Client: The target is the C-lysozyme inhibitor from Paracoccus, with this sequence: MNTRFCALIALVLSLPATSFAQSEKTEPSLADLTEDKKMQAAFDDMAGEVELPDWVKSKAVTSPGQRVSFDGKEYLAMTGCEQHQCGAHKIAVLYDEQSGTMYGLLTAGDEESGSETLTWLNIGGGPESIDGKTLLFAAVTGSIENHPEDFQYAQ

The starting design is this minibinder: MEEEKVKYLPFEDPESVIEEAEKLIKEFKEIIKKLGDPRKRRIAKSSLNHVKYIYNVVKAAIEKGQPVDLEQASAELTFIKFVLEKRLR

Modelled complex:
């Protein structure tokens, strides 16, 4: 996939030193769903009655979470994808560790239509959800990782 | 539970990335003039900065004869276009 050394954005923006990357502290990730009971509870509440694919909880390829803010709260943005199908099957969540609130976006590619279906979890309605939905889609597209300063929607 | 569909922008070459970025820059500059909602204005300004960065990086790569990751450009510009069309209009 990335056969060239000069990837468009990822290579230039993979400077881990600027905001988070030089920290030896590892941020939580969706891999922690296997053992973190508080995160499990938040995730299950987010999913509600929606049946999520098994890979999300047990076999996701994950990365350390990234801190984002909106509506006066800090969230941990965590992403995952299905092993061997990371181009087509992705998830992002915004997790407020203090309240236990979690919002999610599950994406699934549809090869017949050449499109992707976005399934929004525990987030919808009102104008205040615009920030959350924007950040979720930014997370699944790699935009937060590549442009972290553009996604601090503080206050 | 809510579902939406999105189609990723197909790019065959770096020049097509530039053309789409130029179009989006113009559209964001225009919509920022019209938006009254502070939250939408903040998101629009952030998206404008994002697409300008993509434009500048890709343009520099073209001028230097360096490769461009067309799949990543598609992912990020599709996100930016989705914001414009589905969140700001």
């Amino acid at each position: 996939m990335n056969t060239r050394f000069c990837a468009l954005i990822a290579l230039v923006l993979s400077l881990p030193a600027t905001s988070f990357a030089q920290s030896e502290k590892t941020e939580p990730s969706l891999a922690d769903l296997t053992e973190d009971k508080k995160m499990q509870a938040a995730f299950d509440d987010m999913a509600g009655e929606v049946e999520l694919p098994d890979w999300v909880k047990s076999k996701a390829v994950t990365s350390p979470g990234q801190r984002v803010s909106f509506d006066g709260k800090e969230y941990l943005a965590m992403t995952g994808c299905e092993q061997h199908q990371c181009g087509a099957h992705k998830i992002a969540v915004l997790y407020d560790e203090q309240s236990g609130t979690m919002y999610g976006l599950l994406t699934a590619g549809d090869e017949e239509s050449g499109s992707e279906t976005l399934t929004w979890l525990n987030i919808g309605g009102g104008p205040e959800s615009i920030d959350g939905k924007t950040l979720l889609f930014a997370a699944v597209t790699g935009s937060i990782e590549n442009h972290p300063e553009d996604f601090q929607y503080a206050q | 539970m809510e579902e939406e569909k999105v189609k990723y922008l197909p790019f065959e070459d770096p020049e097509s990335v530039i053309e789409e970025a130029e179009k989006l820059i113009k559209e964001f500059k225009e919509i920022i003039k019209k938006l009254g909602d502070p939250r939408k204005r903040r998101i629009a300004k952030s998206s404008l900065n994002h697409v300008k960065y993509i434009y500048n990086v890709v343009k520099a790569a073209i001028e230097k004869g360096q490769p461009v990751d067309l799949e990543q450009a598609s992912a990020e510009l599709t996100f930016i276009k989705f914001v414009l069309e589905k969140r700001l209009r």

Consultant: All the structures and binding effects here are computed, and only experiments could confirm them.

Client: What happens with the binder swaps K7S and A73Y?

Consultant: Predicted binding stays about the same. K7, on the binder's strand, only grazes the target's S113, G114 and S115, and serine still skims the last two. Position 73 makes no lasting contact as either residue. The starting design remains the template, the best so far, on which each variant is built.

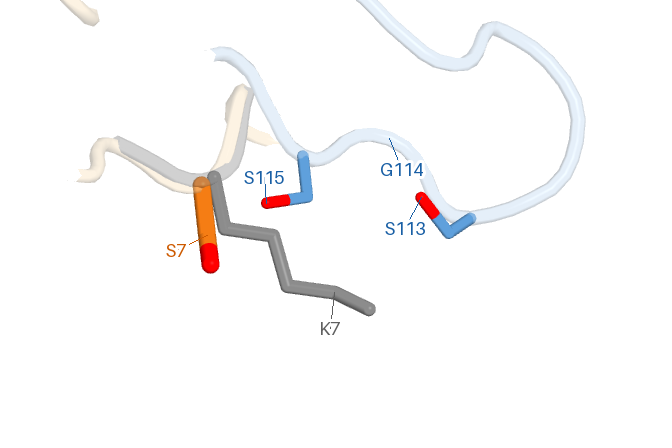
K7S is shown with S113, G114 and S115, with the old side chain in gray, the new one in orange and the target's residues in blue. In every panel, a dashed line is a polar contact in that particular model; the text goes by what most predictions agree on, which may be fewer bonds.

Client: What about H50N with A75S?

Consultant: The modelled interaction gets weaker, so neither swap is kept. H50, in the binder's second helix, rests against the target's S143 and H147 and hydrogen-bonds to H147. Asparagine preserves that bond but loses S143, while position 75 stays marginal. Reduced packing at 50 may be the cost, though the swaps aren't tested separately.

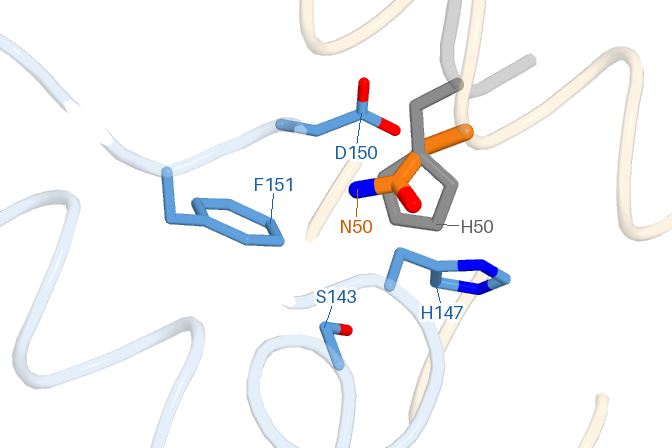
H50N is shown with the target's S143, H147, D150 and F151.

Client: How does K40Y with F82M fare?

Consultant: This variant is expected to be a weaker binder and is dropped. Y40 adds the target's P127 to lysine's contact with I130. In the third helix, however, F82 lies against the target's L118 and F137, and methionine holds neither. The binder's H50 and E76 also rearrange their hydrogen bonds. A flexible chain may fill this hydrophobic site less well than a ring.

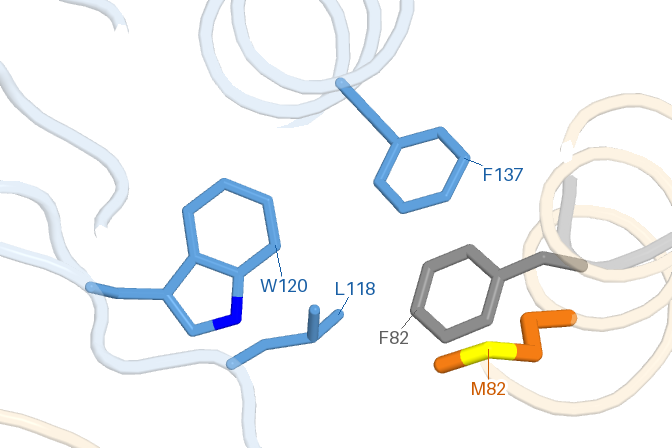
F82M is shown with the target's L118, W120 and F137.

Client: And V68F with F82L?

Consultant: The calculation disfavors the pair, and the template stands. Loop position 68 stays off the target either way. Leucine at 82 still reaches the target's F137 but loses L118, which again suggests that this site suits a large aromatic side chain.

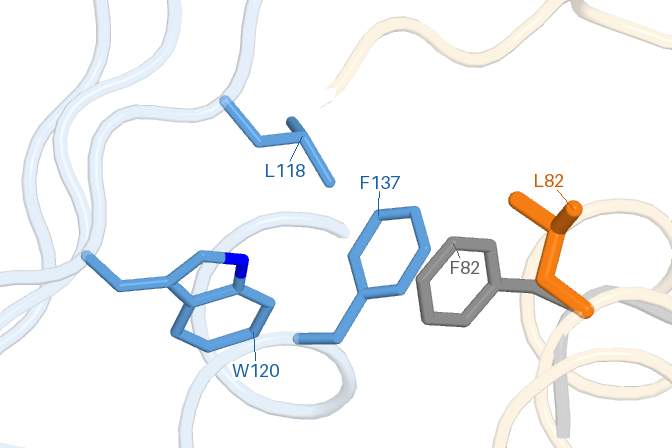
F82L is shown with the target's L118, W120 and F137.

Client: What do M1G and E4D do?

Consultant: Predicted binding is stronger, and this becomes the template. Glycine gives up most of methionine's contact with the target's V50 and T119. Like E4, the shorter D4 pairs its backbone with the target's strand at L118 and hydrogen-bonds to W120. The binder's F82 also loses touch with L118, so the contacts don't explain the gain.

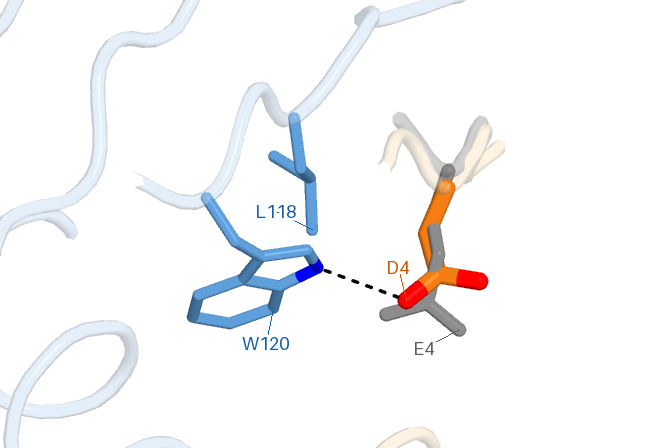
E4D is shown with the target's L118 and W120.

Client: Suppose we make R39M and R87K.

Consultant: By the model, that variant is far less likely to bind, so it is set aside. R39, in the second helix, forms salt bridges with the target's D71 and D131 and lies along P127 and I130. Neutral methionine retains none of this. K87 touches the target's I130 but lacks arginine's hydrogen bond to the S129 backbone, and the binder's H50 and Q72 lose hydrogen bonds too. The missing salt bridges are a plausible main cause, though unproven.

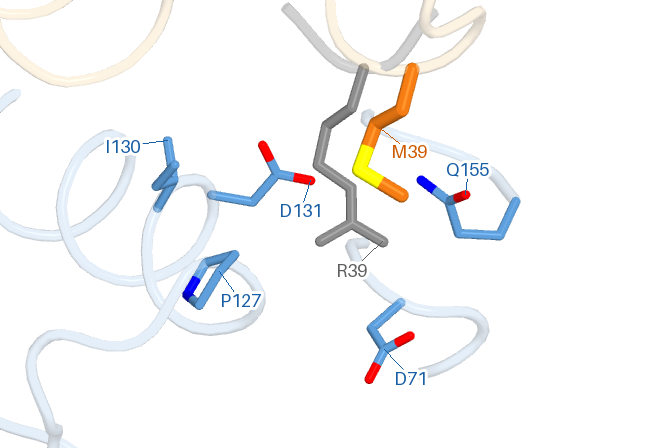
R39M is shown with the target's D71, P127, I130, D131 and Q155.

Client: What about K52Q and A60E?

Consultant: The modelled interaction is essentially unchanged, and so is the template. Both positions are in the second helix, and neither engages the target before or after. The binder's F82 regains contact with the target's L118, to no evident benefit.

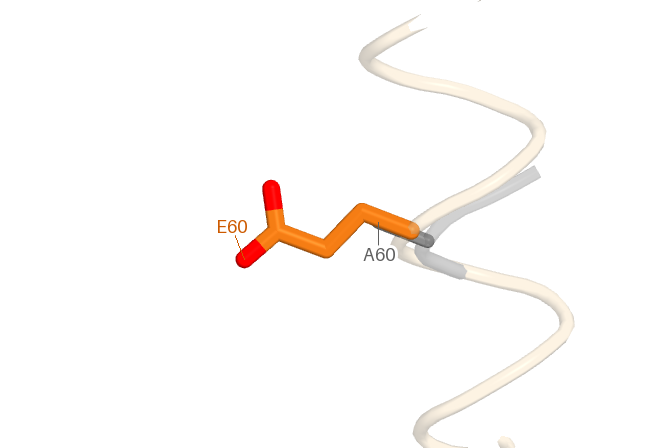
A60E is shown, with no target residue close enough to be drawn.

Client: How about Y53A with A75K?

Consultant: The calculation favors this variant, and both swaps enter the template. Alanine surrenders most of tyrosine's contact with the target's H147, so that ring appears dispensable. K75, in the third helix, sits against the target's T141 as alanine does. Lysine adds reach and a positive charge facing an acidic target, but the contacts don't reveal which swap helps.

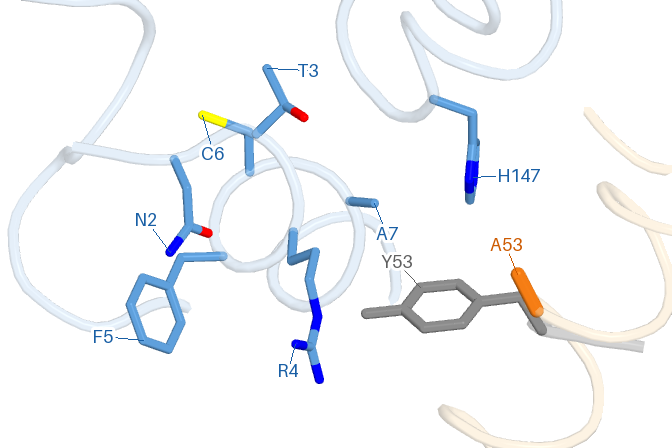
Y53A is shown with the target's H147 and its residues N2 through A7.

Client: What comes of G1E and E76H?

Consultant: Predicted binding is much weaker, and both are discarded. Position 1 remains peripheral. E76, in the third helix, meets the target's S143 and hydrogen-bonds to N146 and H147. Histidine trades these for a bond to the T141 backbone, while the binder's Q72 and K75 lose their hold on T141. The carboxylate probably helps seat this helix.

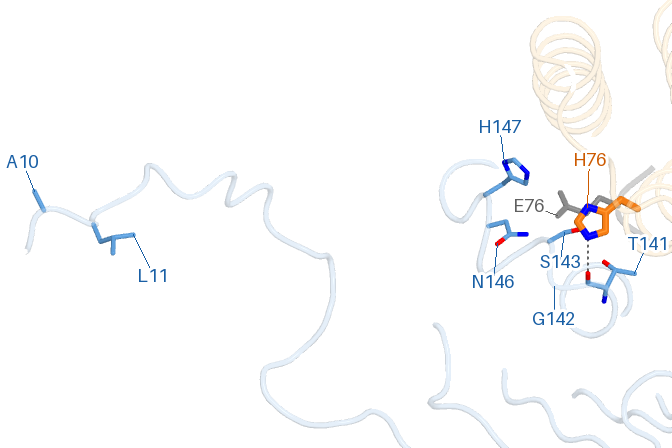
E76H is shown with the target's T141, G142, S143, N146 and H147.

Client: And A53G with E76Q?

Consultant: Here the modelled interaction gets far weaker, so the template is retained. Glutamine is about glutamate's size, yet it loses the bonds to the target's N146 and H147 and only brushes T141 and S143. Together with the histidine variant, this points to a need for the carboxylate. G53 skims the target's H147 just as alanine does, though glycine could also loosen the helix.

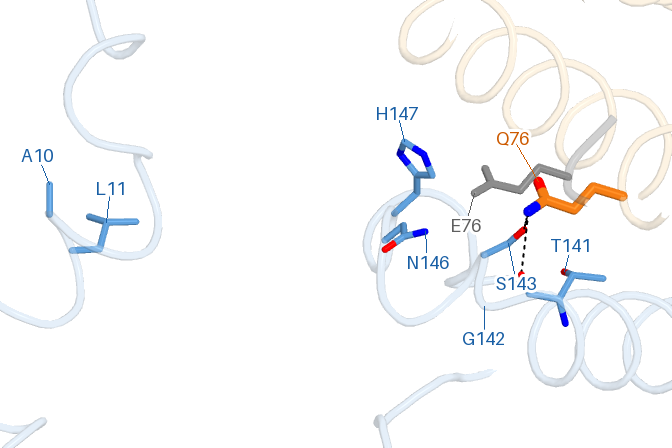
E76Q is shown with the target's T141, G142, S143, N146 and H147.

Client: What does H50V do alone?

Consultant: It is expected to make a stronger binder, and it joins the template. In this background, histidine contacts the target's S143, H147 and F151. Valine leaves S143, keeps the other two and adds D150. Considering the earlier asparagine variant too, I infer that compact nonpolar packing suits this spot better than a polar group.

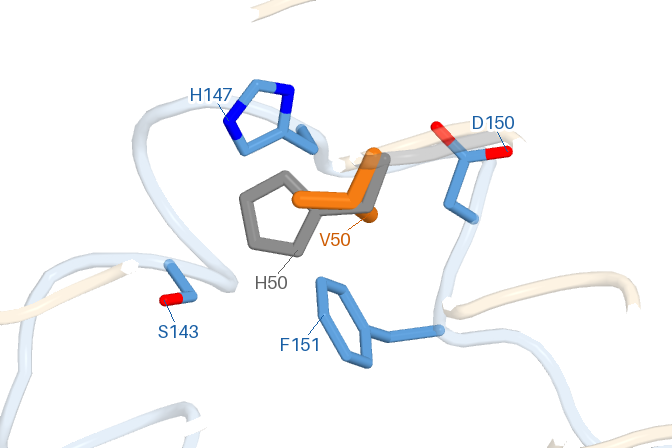
H50V is shown with the target's S143, H147, D150 and F151.

Client: What about E2M with K7R?

Consultant: The calculation has no real preference, so neither is adopted. Methionine loses E2's salt bridge to the target's K133 and its packing against W120, but the backbone hydrogen bond to W120 survives. R7 gains a bond to the backbone of the target's S113. These changes may cancel, or each may matter little.

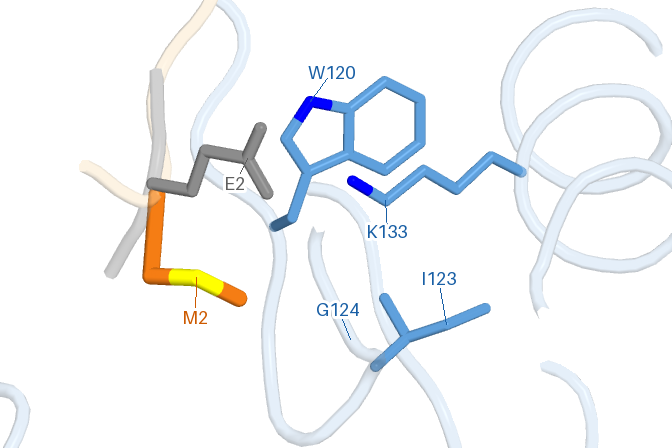
E2M is shown with the target's W120, I123, G124 and K133.

Client: And F79L by itself?

Consultant: Predicted binding holds roughly level, and the template keeps F79. From the third helix, its ring spans the target's T134, F137, A138, T141, S143 and F151. Leucine retains only F137, A138 and F151, suggesting that these nonpolar partners matter more than the surrounding serine and threonines.

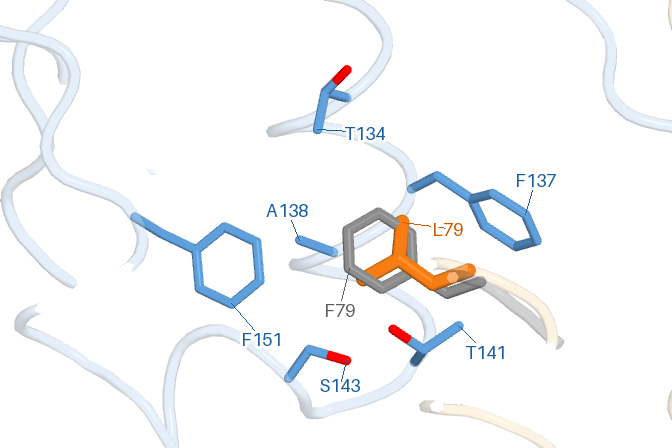
F79L is shown with the target's T134, F137, A138, T141, S143 and F151.

Client: How do E2R and K40R fare?

Consultant: By the model, this variant is about as likely to bind as the template, which stays. R40 sits more firmly against the target's I130 than lysine does. R2 gives up the K133 salt bridge and W120 packing but keeps the backbone bond to W120. Even charge reversal seems tolerable there.

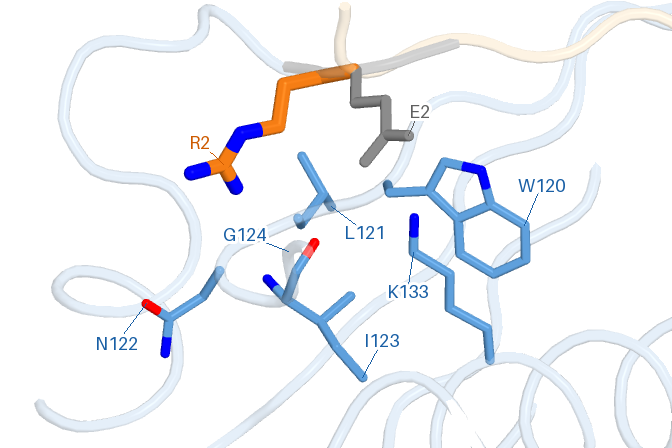
E2R is shown with the target's W120, I123, G124 and K133.

Client: What about E2D with D69N?

Consultant: Predicted binding hardly moves, and neither swap is carried forward. Aspartate preserves glutamate's contacts with the target's W120 and K133, and loop position 69 remains out of contact. Everything tried at position 2 keeps the backbone bond, which probably counts for more than the side chain.

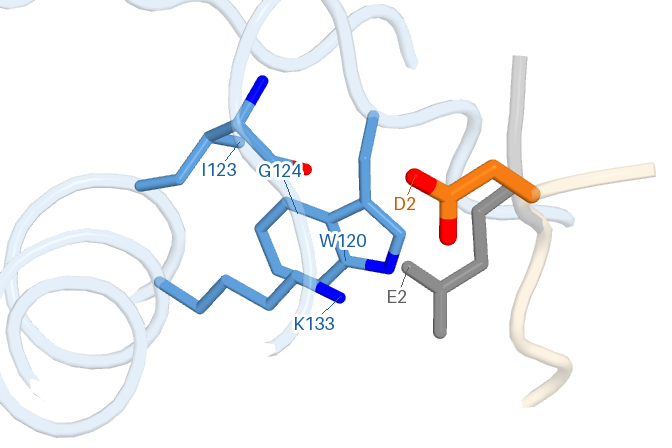
E2D is shown with the target's W120, I123, G124 and K133.

Client: What happens with I43Y and F79W?

Consultant: The calculation strongly disfavors them, and both are left out. I43, in the second helix, nestles against the target's I130, D131 and Y153. Tyrosine keeps these, reaches T134 and adds hydrogen bonds to I130 and D131. W79 loses the target's T134 and S143, but so does the tolerated leucine, so that hardly explains the drop. Two enlarged side chains may crowd the interface despite the new bonds.

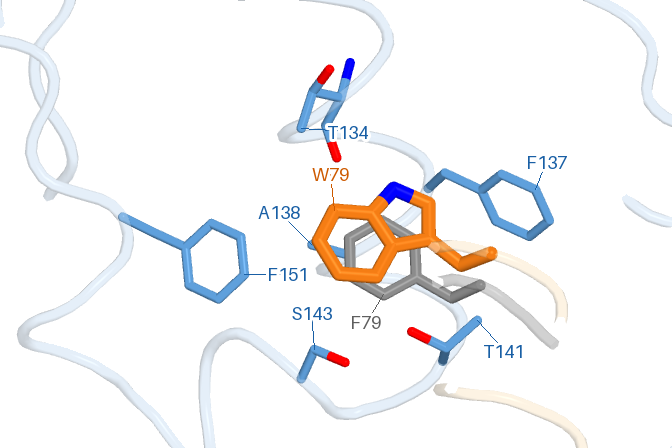
F79W is shown with the target's T134, F137, A138, T141, S143 and F151.

Client: And Y8L with F82W?

Consultant: The modelled interaction gets stronger, making this the new template. L8, just past the binder's strand, loses tyrosine's hydrogen bond to the target's E116 but keeps the backbone bond to G114 and lies against both residues. W82 leaves the target's L118, keeps F137 and adds W120, K133 and T134. Elsewhere, the binder's N49 bonds to the target's D150, and K75 to the G87 backbone. The broader ring fits the earlier hints at position 82, although the credit can't be divided between the swaps.

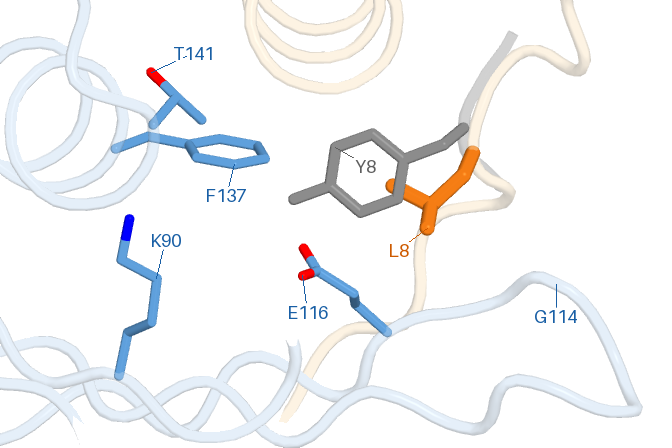
Y8L is shown with the target's K90, G114, E116, F137 and T141.

Client: Which design is best overall?

Consultant: That last template, carrying M1G, E4D, Y8L, H50V, Y53A, A75K and F82W. It is expected to be a far stronger binder than the starting design, and its interface is predicted with confidence. Its sequence is: GEEDKVKLLPFEDPESVIEEAEKLIKEFKEIIKKLGDPRKRRIAKSSLNVVKAIYNVVKAAIEKGQPVDLEQASKELTFIKWVLEKRLR

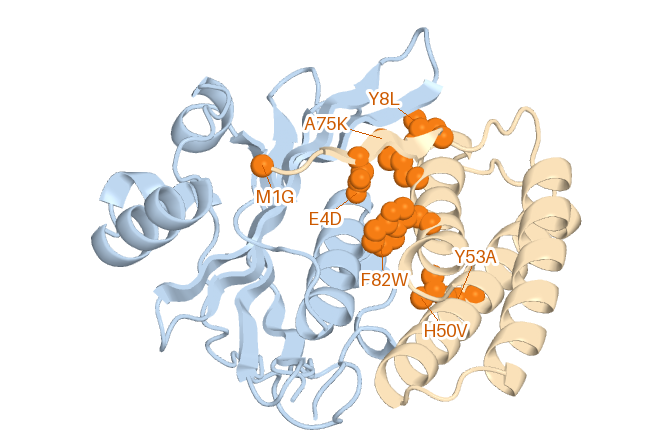
The whole final complex is shown with the target in pale blue, the binder in pale orange and the side chains that differ from the start as orange spheres.

Client: So what does this target want from a binder?

Consultant: The predictions favor a strand that pairs with the target's exposed strand edge, with binder positions 2, 4, 6 and 8 making backbone bonds to W120, L118, E116 and G114. The side chains at 2 and 7 appear flexible in their requirements.

On the binder's helices, they favor arginine at 39, facing the target's D71 and D131, and glutamate at 76, facing N146 and H147. The final model also has the binder's K75 in a salt bridge with the target's E116. For packing, they favor valine at 50 by the target's H147 and F151, phenylalanine or leucine at 79 over F137, A138 and F151, and a large aromatic at 82, with tryptophan reaching W120 and F137.

They argue against removing the charge at 39 or 76, putting asparagine at 50, shrinking 82, or enlarging 43 and 79 together, although each of these warnings comes from paired swaps. Changing positions that don't touch the target brings no predicted gain in these variants.